Side-chain replacements in a minibinder directed at YciE

The target, the ferritin-like metal-binding protein YciE from the Terrabacteria group, is represented by this sequence: MFLAHYLGLLHRSERELAGALRDVAADHRDEADVFHICRRLAERCDDHVGRLAPFVERYAEDAPDEPRRLHSALFDGTRAGGLGLLRDLHDLYLMAAECDVTWTLIGQAAQGARDEKPAGVVARCETETAIQLLWLRTRMKQAAPRALVVAT

The starting binder has 90 residues: ESLVELILEFAEVLKERVAYNLENGGSNEDALEDLMEIFFKYFRRVDRLIRREESSSGSSSSDDSESSDSFLDFMVDIFFYFLDYFFYNR

Predicted structure:
């Protein structure tokens, strides 16, 4: 089942998002809200990784050959300067959006396979990912005037 | 104004606004923007007060970020508690 590959994709994407959130927090400490919230969001990603691990292992033996270009790298480090925070938040948003879509697809696949065990995990993690997306979007809206109009 | 009083006020204001947003509807984006405005307002006030206390005590230790992190992390805990509550009850 290709479900095994999508579980692996999500597991990797959550780990990479956790790392990126921590990098953005560390490099933007002067934005105290970004520092503290990105670290909390990274902890949620770690929790998602932990909740996914049993399902990744369970389906590992049923995995076919991995499709080409299943994984894409969206984050290549933080940026400095007046635009840096906005661009870093933008990268985080795109990474979280990949997680969000993949949670939705896995949830649909689990319903199709009539596997009820992941339903609670999917519901929780999908809700938490949606909150993460909304926070990132709203924080970008707050950062945009200074970054796009005022900064030199 | 004390750090504890500010954080308790933050929690009460956030609780009231979550109740309002649950009762009166609107988009999830509008509700989050409303709650984030409250968070940012109080977070900056608490952060500013922490910085003043550290400045007035003279030379800071090389690692006082843990004490300041403690109060600010608690505010983040409160914020996510009410966000989770809002989105699970929507």
């Amino acid at each position: 089942m290709f479900l095994a590959h999508y579980l692996g994709l999500l597991h990797r994407s959550e780990r990479e998002l956790a790392g990126a959130l921590r990098d953005v927090a560390a490099d933007h400490r002067d934005e105290a809200d970004v520092f503290h919230i990105c670290r909390r969001l990274a902890e949620r990603c770690d929790d998602h990784v932990g909740r996914l691990a049993p399902f990744v292992e369970r389906y590992a033996e049923d995995a076919p050959d991995e499709p080409r270009r299943l994984h894409s790298a969206l984050f290549d480090g933080t940026r400095a300067g007046g635009l840096g925070l906005l661009r870093d938040l933008h990268d985080l948003y795109l990474m979280a959006a990949e997680c969000d879509v993949t949670w939705t697809l896995i949830g649909q696949a689990a319903q199709g396979a009539r596997d009820e065990k992941p339903a609670g995990v999917v519901a929780r993690c999908e809700t938490e990912t949606a909150i993460q997306l909304l926070w990132l979007r709203t924080r970008m809206k707050q950062a945009a005037p200074r970054a796009l109009v005022v900064a030199t | 104004e004390s750090l504890v009083e500010l954080i308790l006020e933050f929690a009460e204001v956030l609780k009231e606004r979550v109740a309002y947003n649950l009762e009166n509807g609107g988009s999830n984006e509008d509700a989050l923007e409303d709650l984030m405005e409250i968070f940012f307002k109080y977070f900056r006030r608490v952060d500013r007060l922490i910085r003043r206390e550290e400045s007035s005590s003279g030379s800071s230790s090389s690692d006082d970020s843990e004490s300041s992190d403690s109060f600010l992390d608690f505010m983040v805990d409160i914020f996510f508690y009410f966000l989770d509550y809002f989105f699970y009850n929507r």

The site is helical. One stretch of the target runs from Ala32 to Arg44 and meets mainly the binder's third helix, along with Phe39, Phe40 and Phe43 of the second. The other runs from Thr127 to Gln142 and meets the earlier part of the second helix and the end of the third. Both mix hydrophobic and charged side chains. Nothing here is measured in a laboratory: every structure and outcome is a computed prediction. Each step alters the template, meaning the best design so far.

Step 1. E29Q replaces a second-helix glutamate that forms salt bridges with the target's Arg137 and Lys141. Placed in the starting binder, it shifts predicted binding favorably and is carried forward. Gln29 packs against the target's Leu134 and Arg137 and hydrogen-bonds to Thr138, while the binder's Asp84 no longer lies near the like-charged target Glu128. Exposed salt bridges often contribute little, and a well-seated neutral amide may be worth more here.

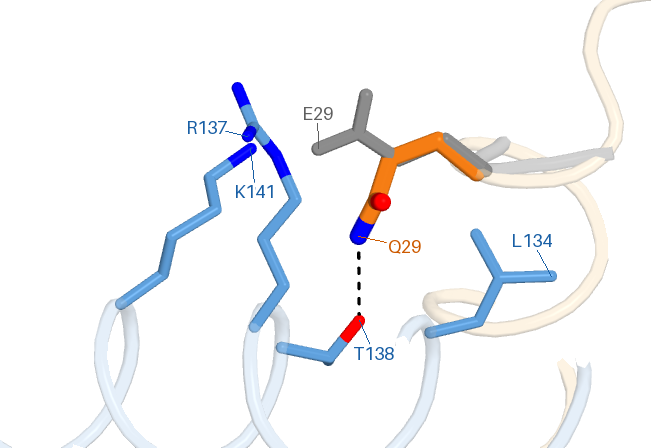
E29Q beside target Leu134, Arg137, Thr138 and Lys141, with the old side chain gray, the new one orange and the target's residues blue. The close-ups each come from a single predicted structure, whose polar contacts are dashed; the text follows the consensus of the predictions, so the two can differ.

Step 2. L83A shortens a third-helix leucine that only grazes the target's Ile131. Compared with the template, this binder shows essentially no change in predicted affinity, and Leu83 stays. Ala83 packs against Ile131, and neighboring contacts shift, with binder Phe79 trading the target's Ile37 for Trp135. The leucine's extra bulk seems to contribute little.

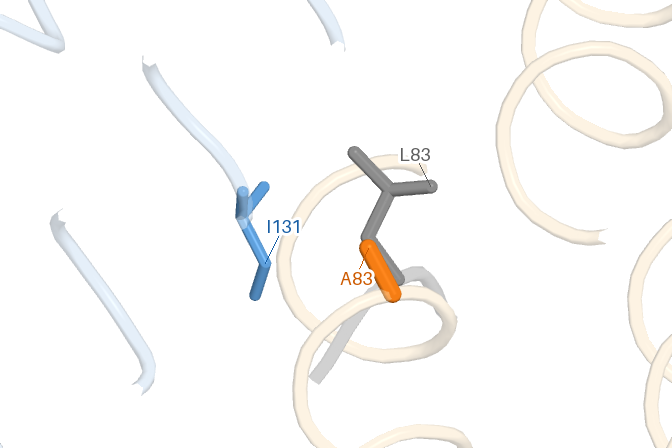
L83A beside target Ile131.

Step 3. Q29M exchanges the glutamine that lies against the target's Leu134 and Arg137 and hydrogen-bonds to Thr138. When it is introduced, modelled binding declines, so Gln29 remains. Met29 keeps only the contact with Leu134, and new hydrogen bonds elsewhere do not compensate. Methionine has similar reach but no amide, which suggests that glutamine's advantage lies in hydrogen bonding and not merely in the absence of charge.

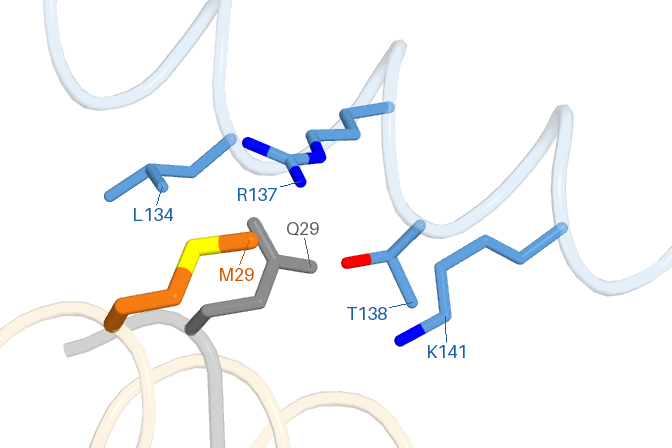
Q29M with target Leu134, Arg137, Thr138 and Lys141.

Step 4. L32Y puts an aromatic ring in place of a second-helix leucine resting on the target's Leu134 and Trp135. The variant is predicted to bind less strongly and is set aside. Tyr32 keeps both contacts and adds Thr138, but binder Phe79 leaves the target's Ile37, and binder Asp84 again approaches the target's Glu128. The rigid ring may nudge the helices out of their preferred fit.

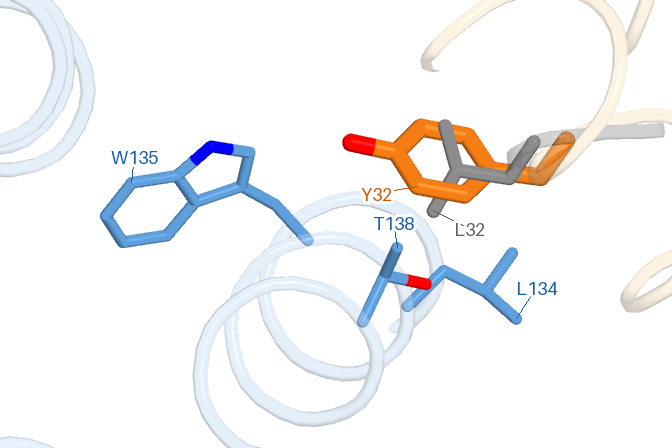
L32Y with target Leu134, Trp135 and Thr138.

Step 5. F80A removes a third-helix ring that spans the target's Ile37, Arg40, Leu41 and Arg44. With this replacement, the target is expected to find the binder a far looser partner, and Phe80 is kept. Ala80 makes no lasting contact. A methyl group presumably cannot cover this patch, formed by hydrophobic residues and the aliphatic stems of the arginines.

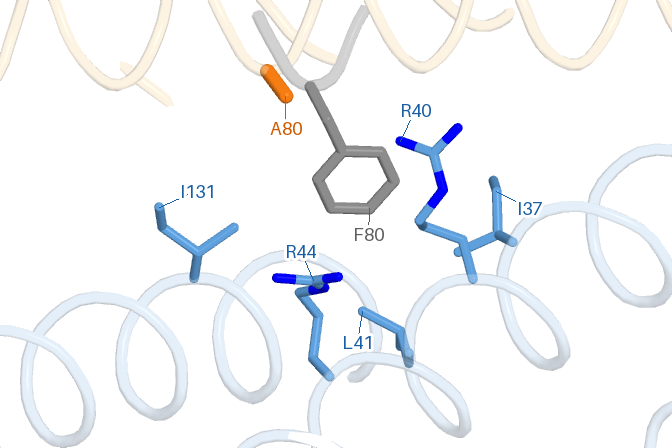
F80A with target Ile37, Arg40, Leu41, Arg44 and Ile131.

Step 6. F39W enlarges a second-helix ring that sits on the target's Ile37. In the template it shifts computed binding unfavorably and is not adopted. Trp39 still touches only Ile37, while binder Leu32 parts from the target's Trp135 and binder Met36 from Arg139. The indole appears to disturb its neighbors without finding a new partner.

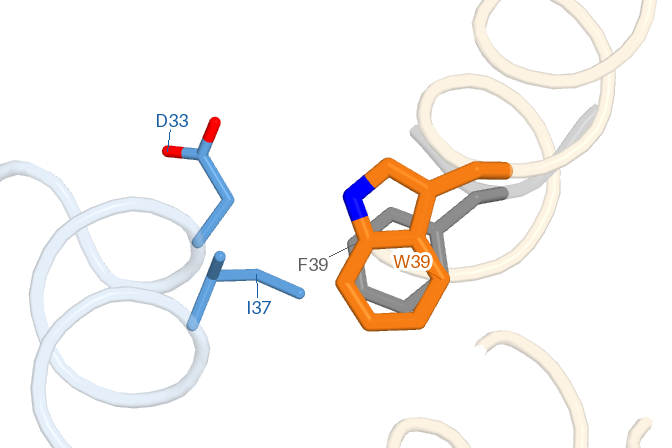
F39W beside target Asp33 and Ile37.

Step 7. F43L replaces a second-helix phenylalanine that covers the target's Ala32, Asp33 and His36. Relative to the template, the variant shows a predicted loss of affinity, so Phe43 stays. Leu43 reaches Ala32 and Asp33 but not His36. The longer, flat ring is probably needed to meet the histidine.

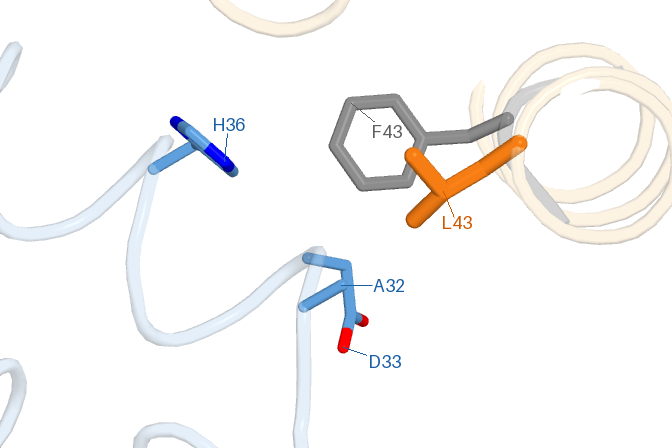
F43L with target Ala32, Asp33 and His36.

Step 8. E33D+F40Q alters two second-helix residues. Binder Glu33 packs on the target's Thr138 and pairs with Lys141, and binder Phe40 lies against the target's Asp33. When the pair is introduced, predicted binding improves, and this design becomes the template. The binder's new Asp33 keeps the salt bridge and hydrogen-bonds to Thr138, while Gln40 hydrogen-bonds to the target's Asp33 and Gln142. Binder Gln29 also gains a bond to the backbone of target Leu134. Polar partners plausibly suit these polar groups better than simple packing does, although neither replacement can be credited alone.

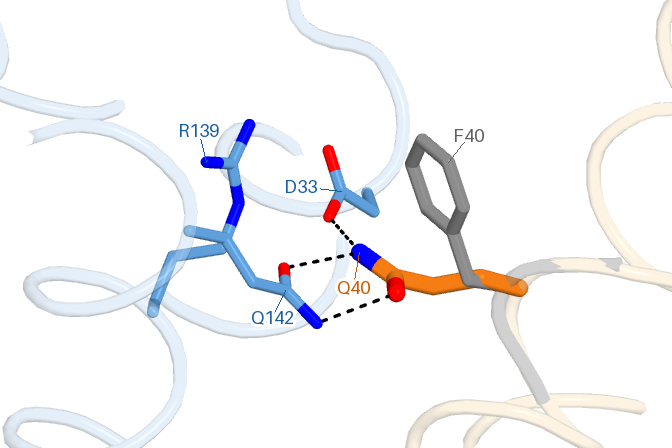
The F40Q replacement with target Asp33, Arg139 and Gln142.

Step 9. L32M+E37N changes the leucine now packed on the target's Leu134, Trp135 and Thr138, together with a second-helix glutamate that has no stable partner. The variant is predicted to bind about as strongly, and the template stands. Met32 retains Leu134 and Trp135, and Asn37 just brushes the target's Gln142. The hydrophobic packing is largely preserved, which may explain the tolerance.

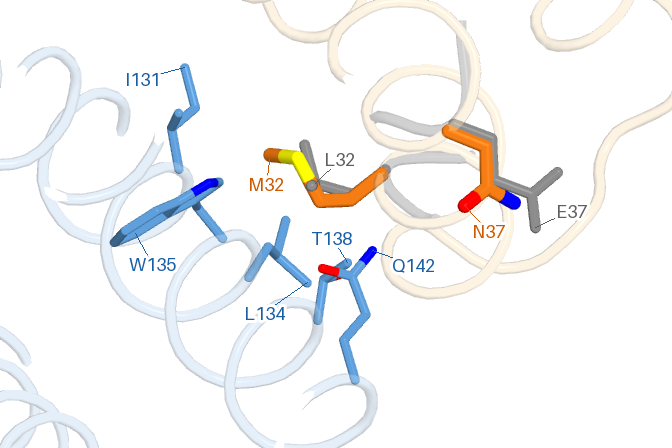
L32M+E37N with target Ile131, Leu134, Trp135, Thr138 and Gln142.

Step 10. F80L+F87M replaces two third-helix rings: Phe80, on the target's Ile37, Arg40, Leu41 and Arg44, and Phe87, on Ile131 and Leu134. The target is expected to find this an essentially unchanged partner, so neither is adopted. Leu80 touches only Arg44, whereas Met87 keeps the ring's partners and adds Thr127. Gains might offset losses, or both positions might simply accept a sizeable aliphatic side chain.

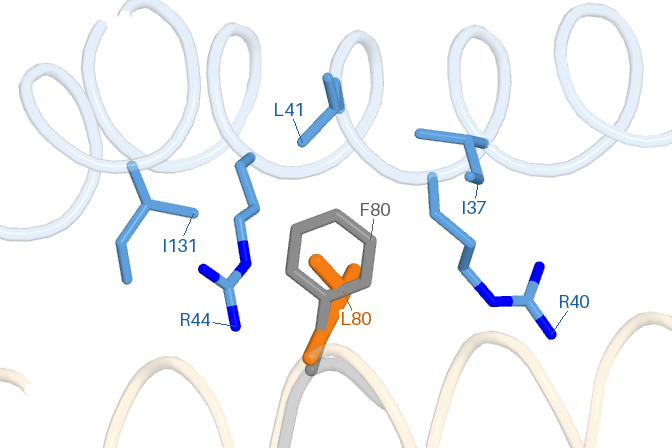
The F80L replacement with target Ile37, Arg40, Leu41, Arg44 and Ile131.

Step 11. L32M alone replaces the leucine lying on the target's Leu134, Trp135 and Thr138. It leaves modelled binding about where it was, and Leu32 is retained. Met32 holds Leu134 and Trp135 and trades Thr138 for Ile131. A flexible aliphatic chain seems to fit where the tyrosine ring of step 4 does not.

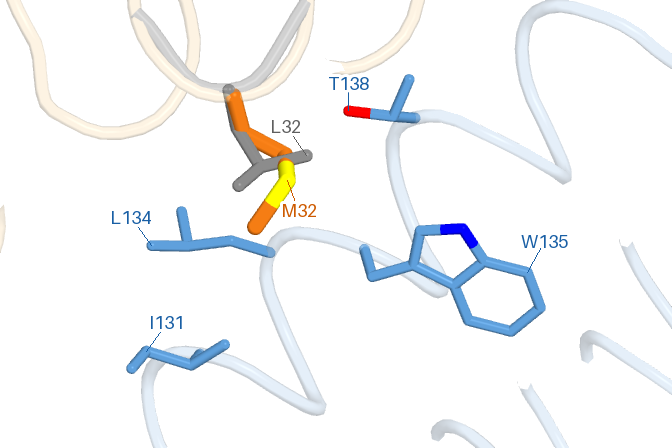
L32M with target Ile131, Leu134, Trp135 and Thr138.

Step 12. V76Q+F80Y alters neighbors on the third helix. Val76 contacts the target's His36, Ile37 and Arg40, and Phe80 shares the last two and extends to Leu41 and Arg44. Against the template, this binder shows a large loss of predicted affinity and is discarded. The complex cannot be modelled reliably, so no new contacts can be described. Burying an amide and a hydroxyl near Ile37 could be costly, but either replacement, or both, may be responsible.

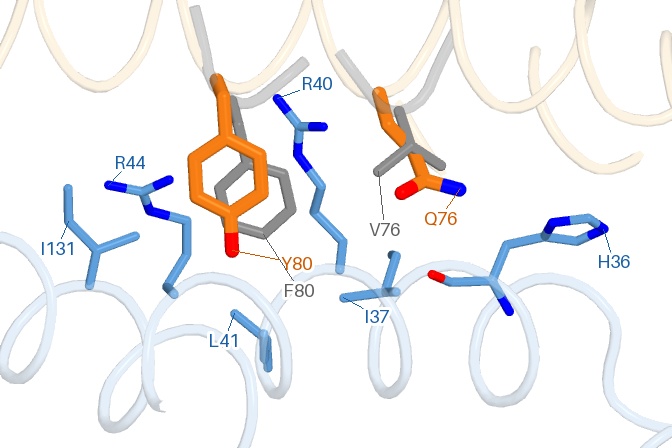
V76Q+F80Y with target His36, Ile37, Arg40, Leu41, Arg44 and Ile131.

Step 13. F80L by itself replaces the ring covering the target's Ile37, Arg40, Leu41 and Arg44. When it is introduced, computed binding holds steady, and the template keeps Phe80. Leu80 contacts only Leu41 and Arg44. Read alongside the alanine of step 5, this suggests that the position needs hydrophobic bulk but not aromaticity.

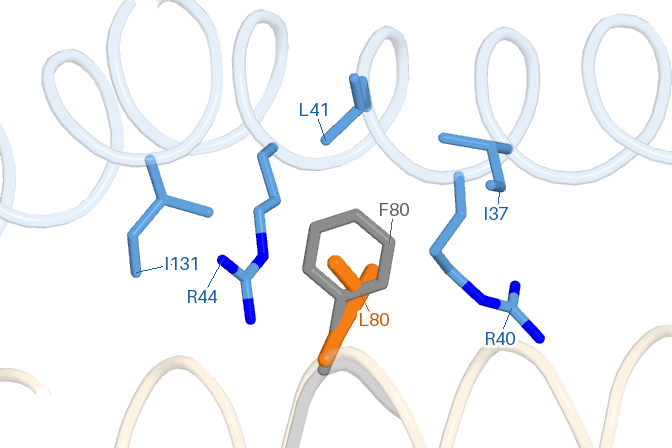
F80L with target Ile37, Arg40, Leu41, Arg44 and Ile131.

Step 14. L32M+F74K again replaces the leucine on the target's Leu134, Trp135 and Thr138, this time with a third-helix phenylalanine that makes no persistent target contact. The variant is expected to bind about as strongly and is not carried forward. Met32 packs on Leu134 and Trp135, and Lys74 finds no partner. Position 74 probably accepts a charge because it lies outside the interface.

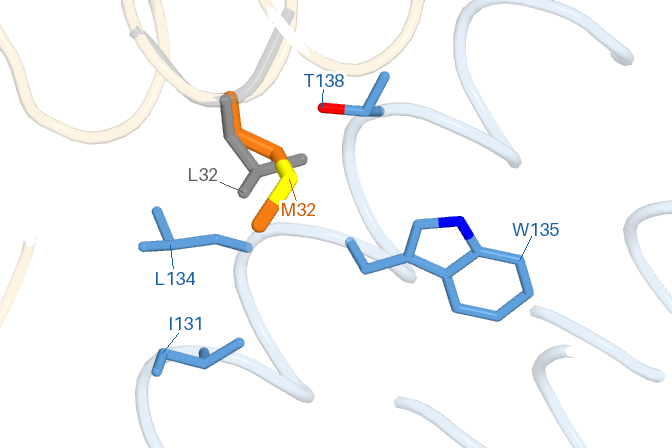
The L32M replacement with target Ile131, Leu134, Trp135 and Thr138.

Step 15. D33T+L72N removes the binder aspartate that bonds to the target's Thr138 and Lys141, and a third-helix leucine resting on His36. The target is predicted to find this a looser partner, so the template is unchanged. Asn72 still meets His36, but Thr33 hardly reaches Thr138 and forms no salt bridge. Binder Gln29 also loses its hydrogen bonds to the target's Thr138 and Leu134 backbone. The collapse of this polar network is a likely cause, though a cost from Asn72 cannot be excluded.

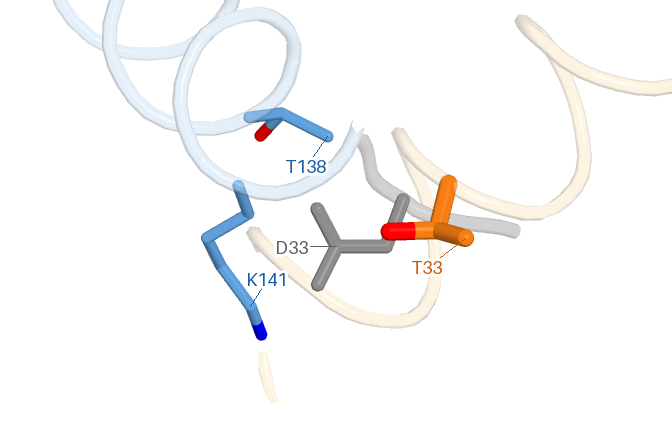
The D33T replacement beside target Thr138 and Lys141.

Step 16. F87M alone replaces the ring lying against the target's Ile131 and Leu134. Placed in the template, it leaves predicted binding much as it was, and Phe87 stays. Met87 keeps both partners and reaches Thr127. Either hydrophobic side chain apparently covers this surface adequately.

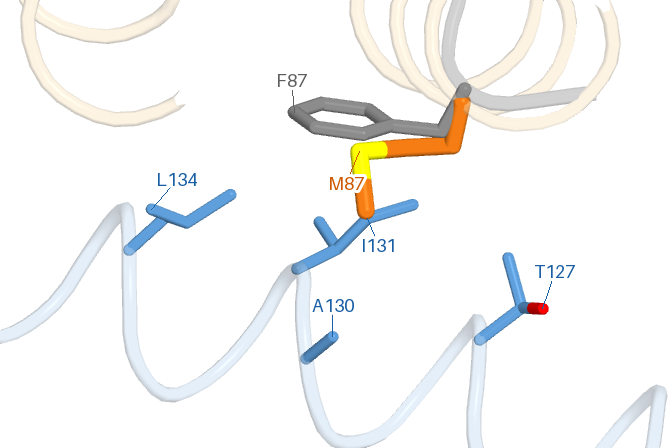
F87M with target Thr127, Ala130, Ile131 and Leu134.

Step 17. F39M substitutes a flexible chain for the ring on the target's Ile37. In comparison to the template, the variant shows a loss of modelled affinity and is not kept. Met39 touches the target's Ile37 and Asp33, but binder Gln29 loses its bond to the target's Leu134 backbone, and binder Asp33 its bond to Thr138. Since tryptophan also fares worse, phenylalanine's particular shape may set how the second helix sits.

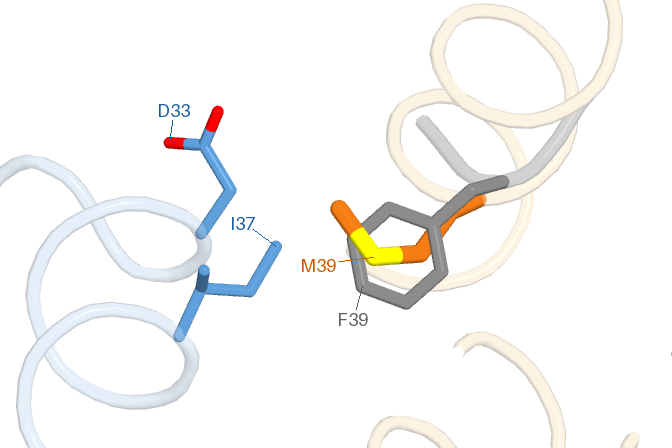
F39M beside target Asp33 and Ile37.

The best design is the template from step 8, E29Q+E33D+F40Q. It has a confidently modelled interface and is predicted to bind far better than the starting binder.

Its sequence is: ESLVELILEFAEVLKERVAYNLENGGSNQDALDDLMEIFQKYFRRVDRLIRREESSSGSSSSDDSESSDSFLDFMVDIFFYFLDYFFYNR

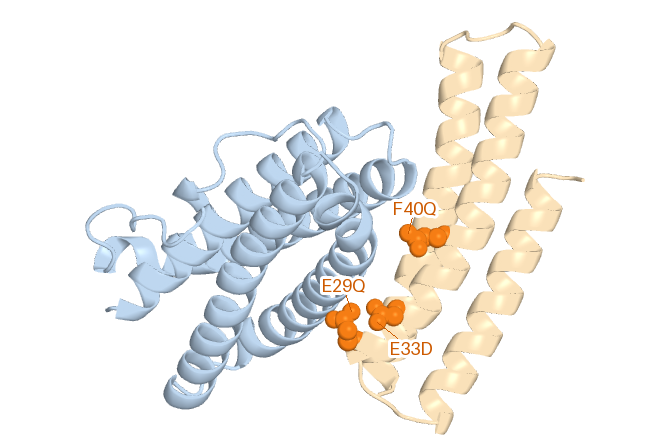
The whole final complex, with the target pale blue, the binder pale orange and the side chains that differ from the start as orange spheres.

For this target, the predictions favor a hydrophobic center bordered by well-placed polar groups. Binder position 80 needs a substantial nonpolar side chain, phenylalanine or leucine, facing the target's Leu41 and Arg44. Phenylalanine is preferred at 39, against target Ile37, and at 43, against target His36. Leucine or methionine suits position 32, on the target's Leu134 and Trp135, and phenylalanine or methionine suits 87, while 74 and 83 appear permissive. Along the polar border, the predictions favor glutamine at 29 and the combination of aspartate at 33 with glutamine at 40, which together engage the target's Asp33, Thr138, Lys141 and Gln142. Binder Asp77 and Asp84 pair with the target's Arg40 and Arg44, but their contribution is untested.

The predictions disfavor, above all, alanine at 80 and the polar pair V76Q+F80Y. They also argue against methionine at 29, tyrosine at 32, tryptophan or methionine at 39, leucine at 43 and D33T+L72N, most of which give up a hydrogen bond or displace packing elsewhere, even when the new residue gains a contact of its own.